Biochemist: The target is a DUF5615 family PIN-like protein from Halobacteria, and the binder is an 80-residue helical minibinder.
Target sequence: MARVQFLADEHIPGPFLTAVDSLGYEVLRVKDEFSEGTADRRLLEFGRETGRVVLTCDTRFTIVDNDIVTDHGGVIYADQAFLQTNPEDAANGIDRIATTMPADEIIENEFYLSDWV
Starting binder sequence: MEKLKKKLAELRKEFPEEYQKKLPGFFDDVIEKMEKNGGKPASHDDIKAIFKKHAGDLPSSNPSTRPEIIQRVMYLMRKQ

Modelled complex:
Amino acid sequence: MARVQFLADEHIPGPFLTAVDSLGYEVLRVKDEFSEGTADRRLLEFGRETGRVVLTCDTRFTIVDNDIVTDHGGVIYADQAFLQTNPEDAANGIDRIATTMPADEIIENEFYLSDWV
Amino acid sequence: MEKLKKKLAELRKEFPEEYQKKLPGFFDDVIEKMEKNGGKPASHDDIKAIFKKHAGDLPSSNPSTRPEIIQRVMYLMRKQ
Repeated sequence: MARVQFLADEHIPGPFLTAVDSLGYEVLRVKDEFSEGTADRRLLEFGRETGRVVLTCDTRFTIVDNDIVTDHGGVIYADQAFLQTNPEDAANGIDRIATTMPADEIIENEFYLSDWV
Repeated sequence: MEKLKKKLAELRKEFPEEYQKKLPGFFDDVIEKMEKNGGKPASHDDIKAIFKKHAGDLPSSNPSTRPEIIQRVMYLMRKQ
């Protein structure tokens, strides 16, 4: 089975992304793939188009112009301070989501990483 | 709502027996919460609180079981 892939918001700490990568997950960084100022809606659309789950610290990420964007590849909300201080534990939580959930139930779903660590 | 109840009954079967005993009460309270809110999905915080009421003290050898149940129920509510 193909592993879940991710798109990381610019506020996601590097050591956490390194830990996720070391578990065998592909992570694209928004800052490497998109110009500064790219709208959140475009990032959610890209995630849907490419099968990538968005990693973000902004729990309002799916709210755009008073609408809720639901047509995305999945979103995982994380606490930035937790990612900074517990990068391996946080990466294990990502792994639990990716290996526990049916793949078709990750798409268009929203996760709080704290529930999985 | 009848479709959701059927899907929850099938979901129950996927989990260990100790959860299966508690899940009907949990599902009933989730459905009641939705009915009191015009059929709209209950919030993540509400679902977590209801789960804790029914199954919060259950021991589990798999730490992913609790968040899986919660997340699977949230998914089914939203897709109704």
How does the starting design sit?

Structural biologist: It lays its third and fourth helices against the C-terminal part of the target. Both the structures and the direction of every binding change here are computed, and no measurement has confirmed them. On helix 3, the binder's His44 packs against the target's Tyr112 and hydrogen-bonds to Asp115, while the binder's Lys48 forms a salt bridge with that same Asp115. Helix 4 carries the rest. Its Ser64 and Glu68 lie against the target's Thr100, and Pro67 against Asp115 and Trp116. Gln71 covers Met101 and Phe111 and hydrogen-bonds to Asn109 and to the backbone of Glu110. Arg72 pairs with Glu105 and covers Met101 and Pro102. Near the end of the helix, Tyr75 touches Glu105 and Asn109, Arg78 hydrogen-bonds to Asn109, and Lys79 pairs with Glu108. The target surface is thus a mix of acidic groups and greasy or aromatic patches.

Biochemist: Take p.Asp29Glu/p.Ser64Leu first. Residue 29 is on helix 2 and residue 64 on helix 4. What does the pair do?

Structural biologist: The double mutant is a predicted loss, so the starting design remains the incumbent. Residue 29 has no steady contact with the target before or after. At 64, the small serine touches the target's Thr100, whereas leucine leans on Arg96 instead. Perhaps a greasy side chain gains little from a charged neighbour, but the pair was tested together, so neither substitution can be blamed alone.

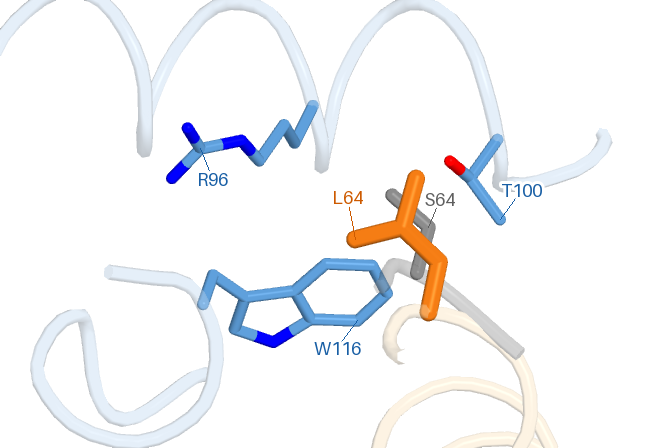
The p.Ser64Leu substitution, with the old side chain in gray, the new one in orange and the target's Arg96, Thr100 and Trp116 in blue. In every panel, a dashed line is a polar contact in that particular model; the description keeps to bonds found in a majority of the models.

Biochemist: Next is p.Lys48Phe on helix 3, joined by p.Pro63Arg in the loop before helix 4. How does that mutant compare with the incumbent?

Structural biologist: Computed binding goes down, and the starting design stays in place. Lys48 gives up its salt bridge with the target's Asp115, and phenylalanine makes only marginal contact there. Arg63 now lies against the target's Arg96, which puts two positive charges close together. The binder's Gln71 picks up contact with Trp116, without rescuing the result. A lost charge pair and a new repulsion would each fit the loss, though their shares can't be separated.

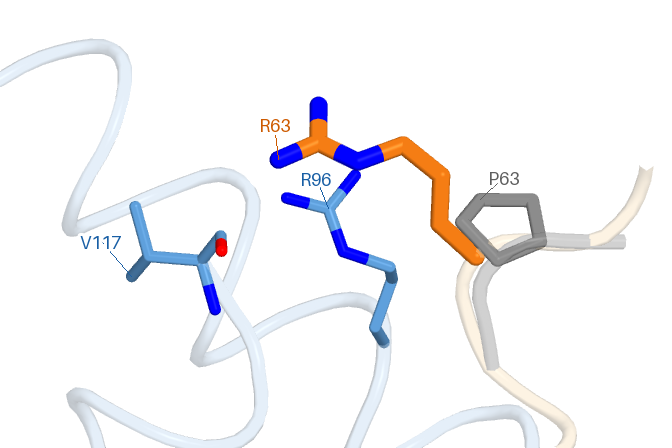
The p.Pro63Arg substitution beside the target's Arg96 and Val117.

Biochemist: Now p.His44Tyr/p.Ser64Phe, again one change on helix 3 and one on helix 4. What happens?

Structural biologist: This mutant is predicted to be advantageous and becomes the incumbent. Tyr44 keeps what His44 had, namely packing on the target's Tyr112 and a hydrogen bond to Asp115. Phe64 swaps serine's touch on Thr100 for contact with Arg96, Trp116 and Val117. Elsewhere, the binder's Gln71 adds a hydrogen bond from its own backbone to Asn109, and Arg78 now reaches the backbone of Glu108 and packs on Glu110. A large aromatic ring plausibly suits the surface around Trp116, but the gain belongs to the pair.

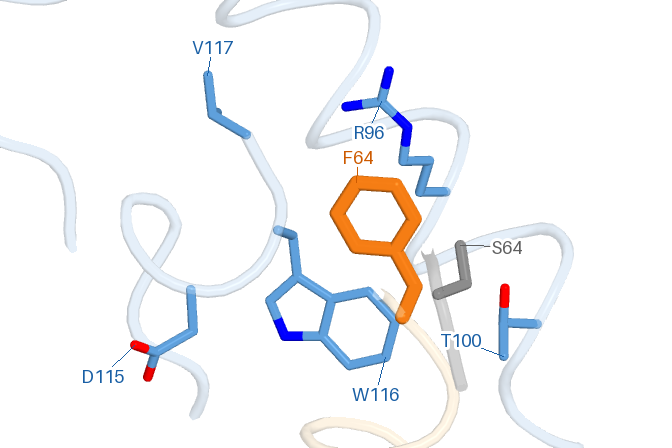
The p.Ser64Phe substitution with the target's Arg96, Thr100, Asp115, Trp116 and Val117.

Biochemist: With Tyr44 and Phe64 carried forward, consider p.Lys7Arg/p.Arg78Lys, on helix 1 and near the end of helix 4. Both keep the positive charge.

Structural biologist: The pair is predicted to boost binding, so it is carried forward too. Residue 7 has no steady contact with the target in either form. At 78, arginine hydrogen-bonds to the backbone of the target's Glu108 and both packs on and pairs with Glu110. Lysine keeps only the hydrogen bond to Glu108. On contacts alone one would expect no gain, so they don't explain this result, and the credit can't be assigned to either substitution.

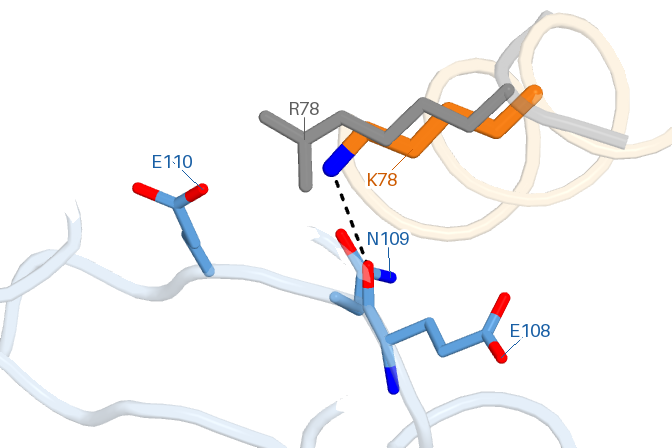
The p.Arg78Lys substitution with the target's Glu108, Asn109 and Glu110.

Biochemist: Here is a single change, p.Lys48Ile on helix 3. What becomes of the position facing Asp115?

Structural biologist: It is a predicted loss, and the incumbent stands. Lys48 pairs with the target's Asp115, while isoleucine makes no steady contact at all. Because this is the only change, the loss can be tied to residue 48. The likely reason is simple: isoleucine has no charge to offer an acidic partner.

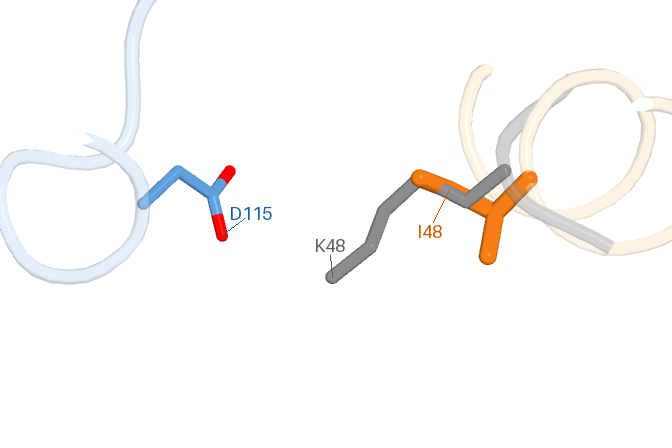
The p.Lys48Ile substitution facing the target's Asp115.

Biochemist: What about a small polar residue there, combined with a change at 64: p.Lys48Ser/p.Phe64Leu?

Structural biologist: That mutant is predicted to diminish binding, and nothing is carried forward. Ser48 loses the salt bridge with the target's Asp115 and touches nothing steadily. Leu64 holds on to Arg96 but lets go of Trp116 and Val117, and the neighbouring Pro67 of the binder loses its contact with Asp115. Missing charge at 48 and a smaller greasy surface at 64 both fit, with no way here to weigh one against the other.

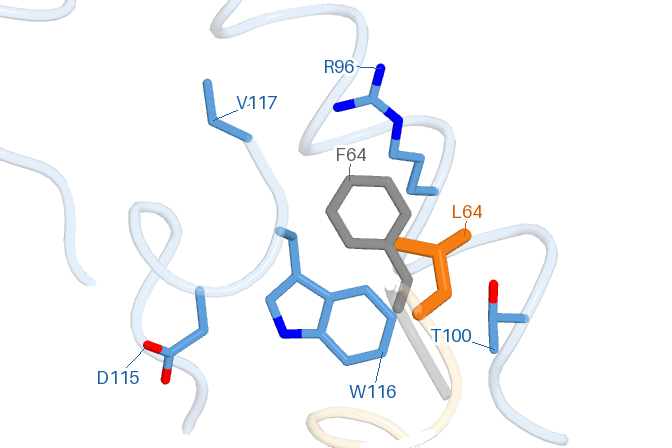
The p.Phe64Leu substitution with the target's Arg96, Thr100, Asp115, Trp116 and Val117.

Biochemist: Let me keep leucine at 64 and turn to the middle of helix 4: p.Phe64Leu/p.Gln71Phe.

Structural biologist: A large predicted loss, so the incumbent is unchanged. The model doesn't settle on a reliable placement for this mutant, which means its new contacts can't be read. What is at stake is clear from the incumbent: Phe64 covers Arg96, Trp116 and Val117, and Gln71 covers Met101 and Phe111 while hydrogen-bonding to Asn109 and the backbone of Glu110. Phenylalanine at 71 has no polar side-chain group to replace those hydrogen bonds, which may contribute.

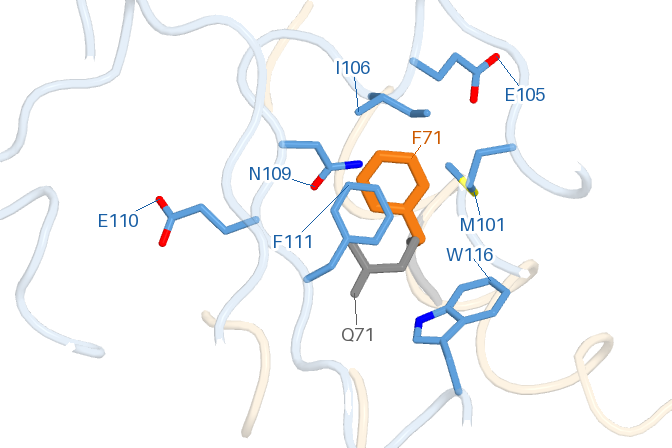
The p.Gln71Phe variant laid onto the earlier design's pose, with the target's Met101, Glu105, Ile106, Asn109, Glu110, Phe111 and Trp116.

Biochemist: Then p.Arg72Lys alone. The charge stays; is that enough opposite Glu105?

Structural biologist: Apparently not, since computed binding goes down and Arg72 is retained. Lysine still pairs with the target's Glu105, but the packing that arginine provides over Met101, Pro102 and Glu105 is gone. The inference is that this position needs arginine's broader side chain as well as its charge.

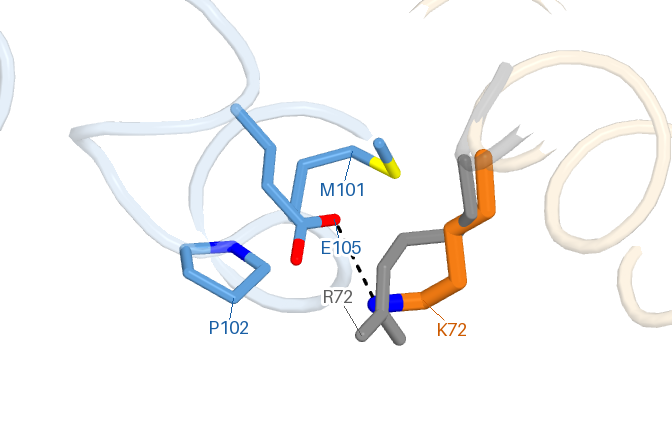
The p.Arg72Lys substitution with the target's Met101, Pro102 and Glu105.

Biochemist: And if residue 72 is cut back to a methyl group, with leucine at 64: p.Phe64Leu/p.Arg72Ala?

Structural biologist: The double mutant is predicted to be strongly damaging, and the incumbent holds. Again the modelled complex is too uncertain to yield contacts. Alanine can't form the salt bridge that Arg72 makes with the target's Glu105, nor cover Met101 and Pro102 as arginine does. That probably matters, but Phe64 changed at the same time.

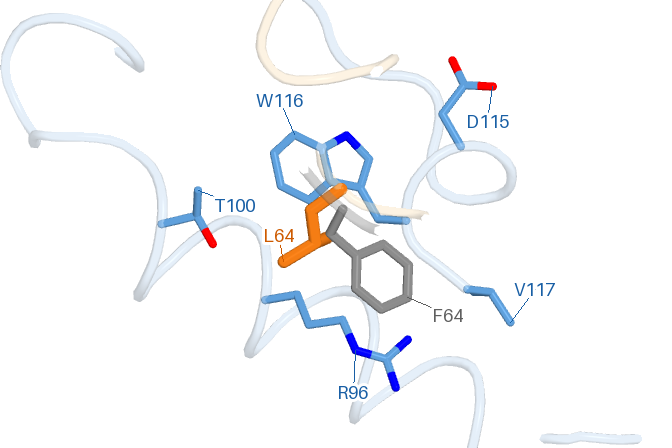
The p.Phe64Leu substitution with the target's Arg96, Thr100, Asp115, Trp116 and Val117.

Biochemist: Glu68 sits one turn before Arg72 and touches the target's Thr100. What does reversing its charge do, in p.Glu68Lys?

Structural biologist: It brings a large predicted loss, and Glu68 stays. No dependable placement emerges, so there are no new contacts to describe. In the incumbent, Glu68 merely packs on Thr100, which hardly accounts for so big an effect. The reversed charge is a reasonable suspect, but no more than that.

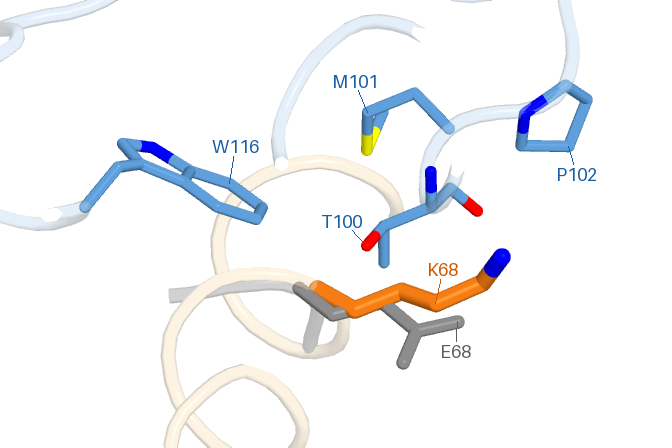
The p.Glu68Lys variant laid onto the earlier design's pose, with the target's Thr100, Met101, Pro102 and Trp116.

Biochemist: So keep the negative charge and shorten the side chain: p.Glu68Asp.

Structural biologist: Predicted binding drops heavily here as well, leaving the incumbent untouched. The placement is once more unreliable. Aspartate carries the same charge as glutamate on a shorter side chain, so reach may count at 68 along with charge. The listed contact with the target's Thr100 doesn't settle the matter.

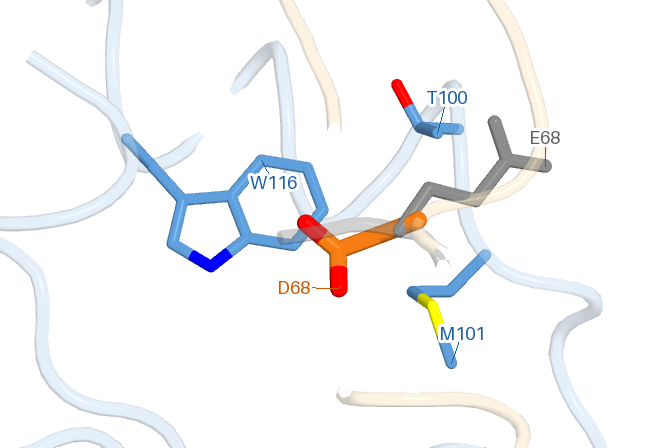
The p.Glu68Asp variant laid onto the earlier design's pose, with the target's Thr100, Met101 and Trp116.

Biochemist: Back to residue 71, now with a small polar side chain: p.Gln71Ser.

Structural biologist: This one is a predicted gain, and Ser71 joins the incumbent. Serine still packs on the target's Met101 and Phe111, and the binder's backbone at 71 still hydrogen-bonds to Asn109. Glutamine's side-chain hydrogen bonds to Asn109 and to the backbone of Glu110 disappear. Meanwhile, the binder's Lys78 gains a salt bridge with Glu110. A compact residue seems to suffice at 71, and the new charge pair may help offset what is lost.

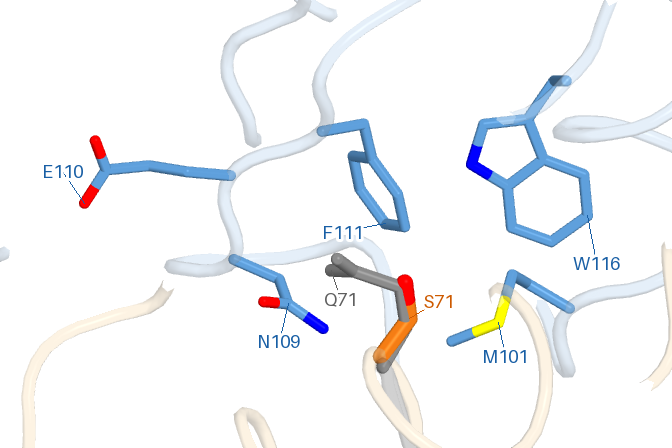
The p.Gln71Ser substitution with the target's Met101, Asn109, Glu110, Phe111 and Trp116.

Biochemist: With Ser71 in place, try p.Lys48Arg/p.Arg72Lys. Both positions keep their positive charge.

Structural biologist: The mutant is predicted to be harmful, so neither substitution is kept. Arg48 preserves the salt bridge with the target's Asp115. Lys72 preserves the one with Glu105 and some packing on Met101, but loses Pro102. The reduced cover at 72 is the visible difference, and it agrees with the earlier single change there. Whether arginine at 48 is harmless by itself remains open.

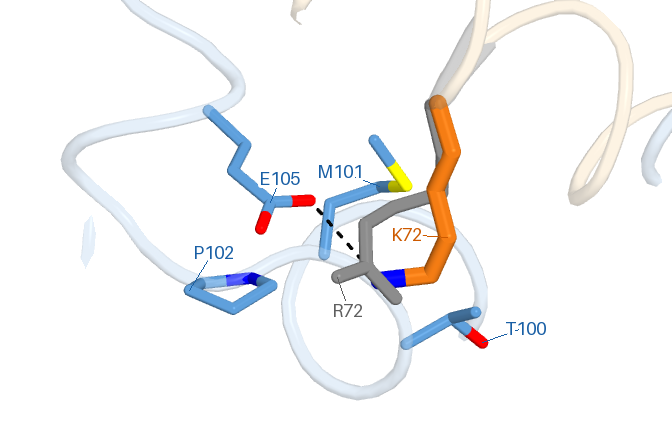
The p.Arg72Lys substitution with the target's Thr100, Met101, Pro102 and Glu105.

Biochemist: If small works at 71, how about smaller still, p.Ser71Gly?

Structural biologist: That gives a large predicted loss, and Ser71 remains. Glycine makes no steady contact with the target: the packing on Met101 and Phe111 goes, and so does the backbone hydrogen bond to Asn109. Glycine has no side chain to pack with, and it also makes helices more flexible, so either effect could be at work.

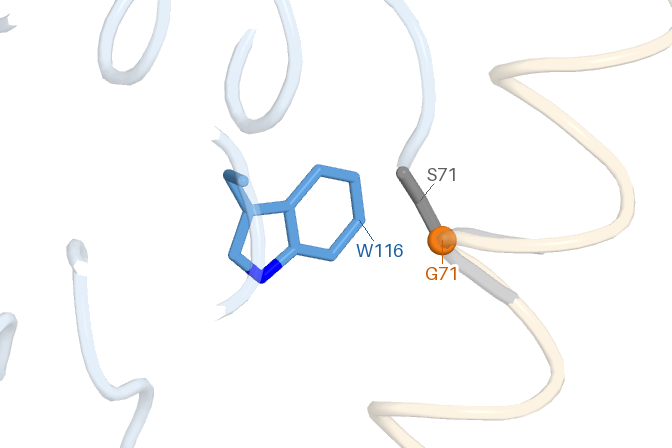
The p.Ser71Gly substitution, with the old binder laid onto the new pose, near the target's Trp116.

Biochemist: Next, p.Tyr44Met/p.Met74Arg, which trades an aromatic on helix 3 and adds a charge on helix 4.

Structural biologist: Computed binding falls, and the incumbent stays as it is. Met44 still packs on the target's Tyr112 but drops the hydrogen bond to Asp115, as methionine has no hydroxyl. Arg74 gains a salt bridge with Glu110, where Met74 had only a marginal touch on Asn109. The added charge pair doesn't make up the difference, though the two effects aren't isolated.

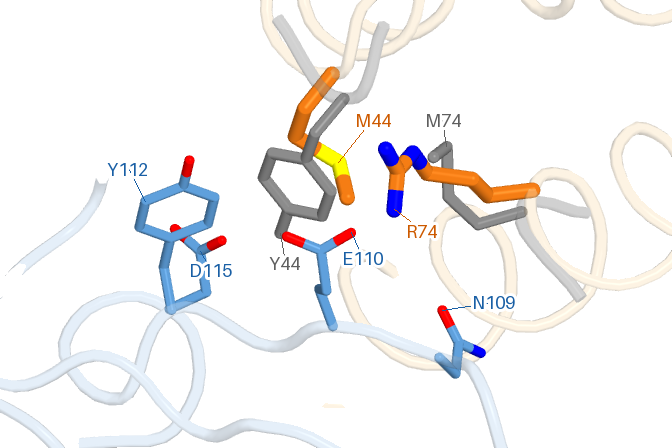
The p.Tyr44Met and p.Met74Arg substitutions with the target's Asn109, Glu110, Tyr112 and Asp115.

Biochemist: Now p.His for lysine at 78, that is p.Lys78His, close to Glu108 and Glu110.

Structural biologist: It is predicted to be severely damaging, and Lys78 is kept. No trustworthy placement comes out of the model. Lys78 hydrogen-bonds to the backbone of the target's Glu108 and pairs with Glu110. Histidine is shorter and mostly uncharged at neutral pH, so it is likely a poorer partner for that acidic stretch.

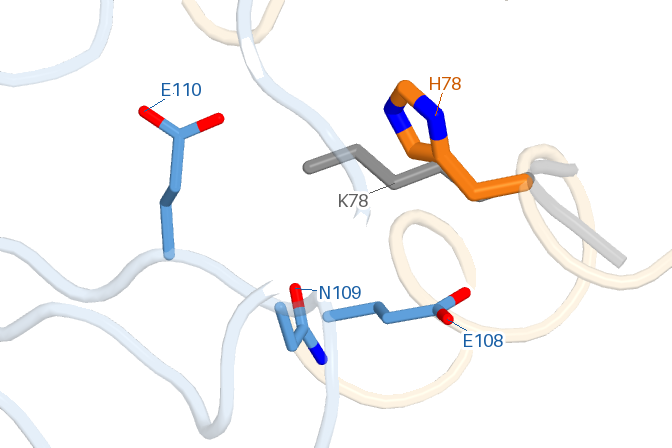
The p.Lys78His variant laid onto the earlier design's pose, with the target's Glu108, Asn109 and Glu110.

Biochemist: Return to 68 with a greasy side chain of similar size: p.Glu68Leu.

Structural biologist: The prediction is a large loss, and Glu68 persists. Leucine leaves the target's Thr100 and packs on Tyr112 instead, so the binder's contacts have shifted. Losing the negative charge fits the result, but the contact list shows no charged partner for Glu68, so the reason stays tentative.

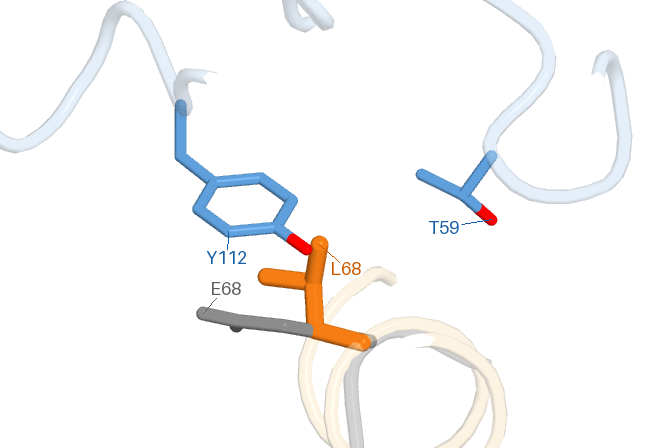
The p.Glu68Leu substitution, with the old binder laid onto the new pose, near the target's Thr59 and Tyr112.

Biochemist: What of p.Tyr44Phe/p.Arg72Ile? One removes a hydroxyl, the other a charge.

Structural biologist: Together they are predicted to diminish binding greatly, and the incumbent survives. The complex isn't placed reliably, so only the old contacts can be discussed. Phe44 can't make tyrosine's side-chain hydrogen bond to the target's Asp115, and Ile72 can't pair with Glu105. Each is a plausible cost, but their shares are unknown.

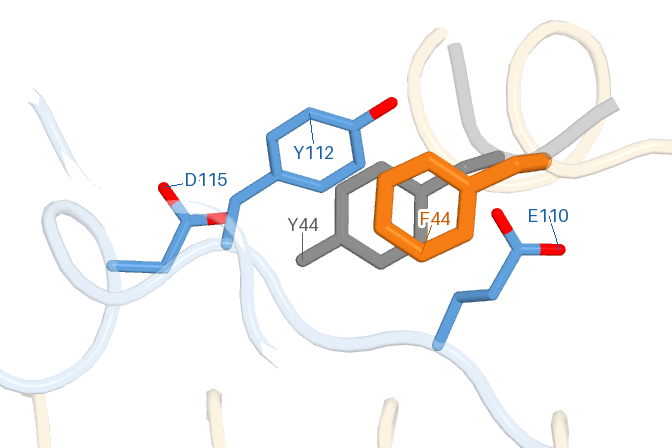
The p.Tyr44Phe variant laid onto the earlier design's pose, with the target's Glu110, Tyr112 and Asp115.

Biochemist: And p.Glu68Ile, a branched greasy residue at the same spot?

Structural biologist: Here too the predicted loss is large, so the incumbent is not replaced. Isoleucine keeps contact with the target's Thr100 and even adds Trp116, while the binder's Arg72 loses its packing on Pro102. Extra greasy contact therefore doesn't compensate. The missing negative charge is a possible cause, but the contacts alone don't explain the size of the drop.

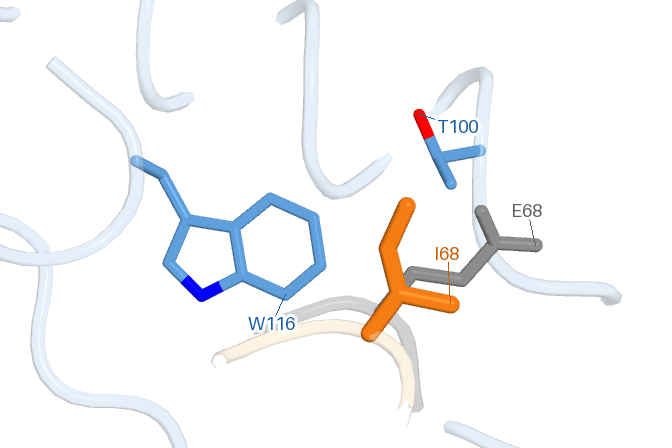
The p.Glu68Ile substitution with the target's Thr100 and Trp116.

Biochemist: Which design is the overall best, then?

Structural biologist: It is the one that gained Ser71, which also carries Arg7, Tyr44, Phe64 and Lys78. Against the starting design it shows a large predicted gain, with a confidently modelled interface.
Final binder sequence: MEKLKKRLAELRKEFPEEYQKKLPGFFDDVIEKMEKNGGKPASYDDIKAIFKKHAGDLPSSNPFTRPEIISRVMYLMKKQ

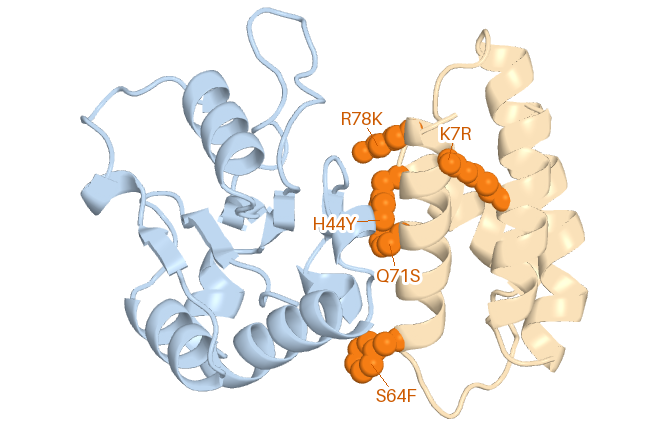
The whole final complex, with the target in pale blue, the binder in pale orange and the side chains that differ from the start as orange spheres.

Biochemist: So what does this target want from a binder?

Structural biologist: The predictions favor positive charge set against its acidic groups, with aromatic and compact residues in between. At 48, keep lysine for the target's Asp115: isoleucine alone costs binding, and arginine is unresolved. At 72, keep arginine, which pairs with Glu105 and covers Met101 and Pro102; lysine alone falls short. At 78, lysine serves Glu108 and Glu110, and histidine is best avoided. The gain on replacing arginine there came alongside a change at 7.

Position 64 favors phenylalanine against Arg96, Trp116 and Val117. Leucine appears only in losing combinations, so the case against it is suggestive. Tyrosine at 44 fits Tyr112 and Asp115, but it arrived together with Phe64, and its replacements were never tested alone. Position 71 favors a small residue that still has a side chain: serine does well, glycine badly, and phenylalanine fared poorly in a pair. At 68, keep glutamate, since lysine, aspartate, leucine and isoleucine each bring a large predicted loss, for reasons the contacts leave unclear. Finally, avoid placing positive charge beside the target's Arg96, a caution that rests on one double mutant.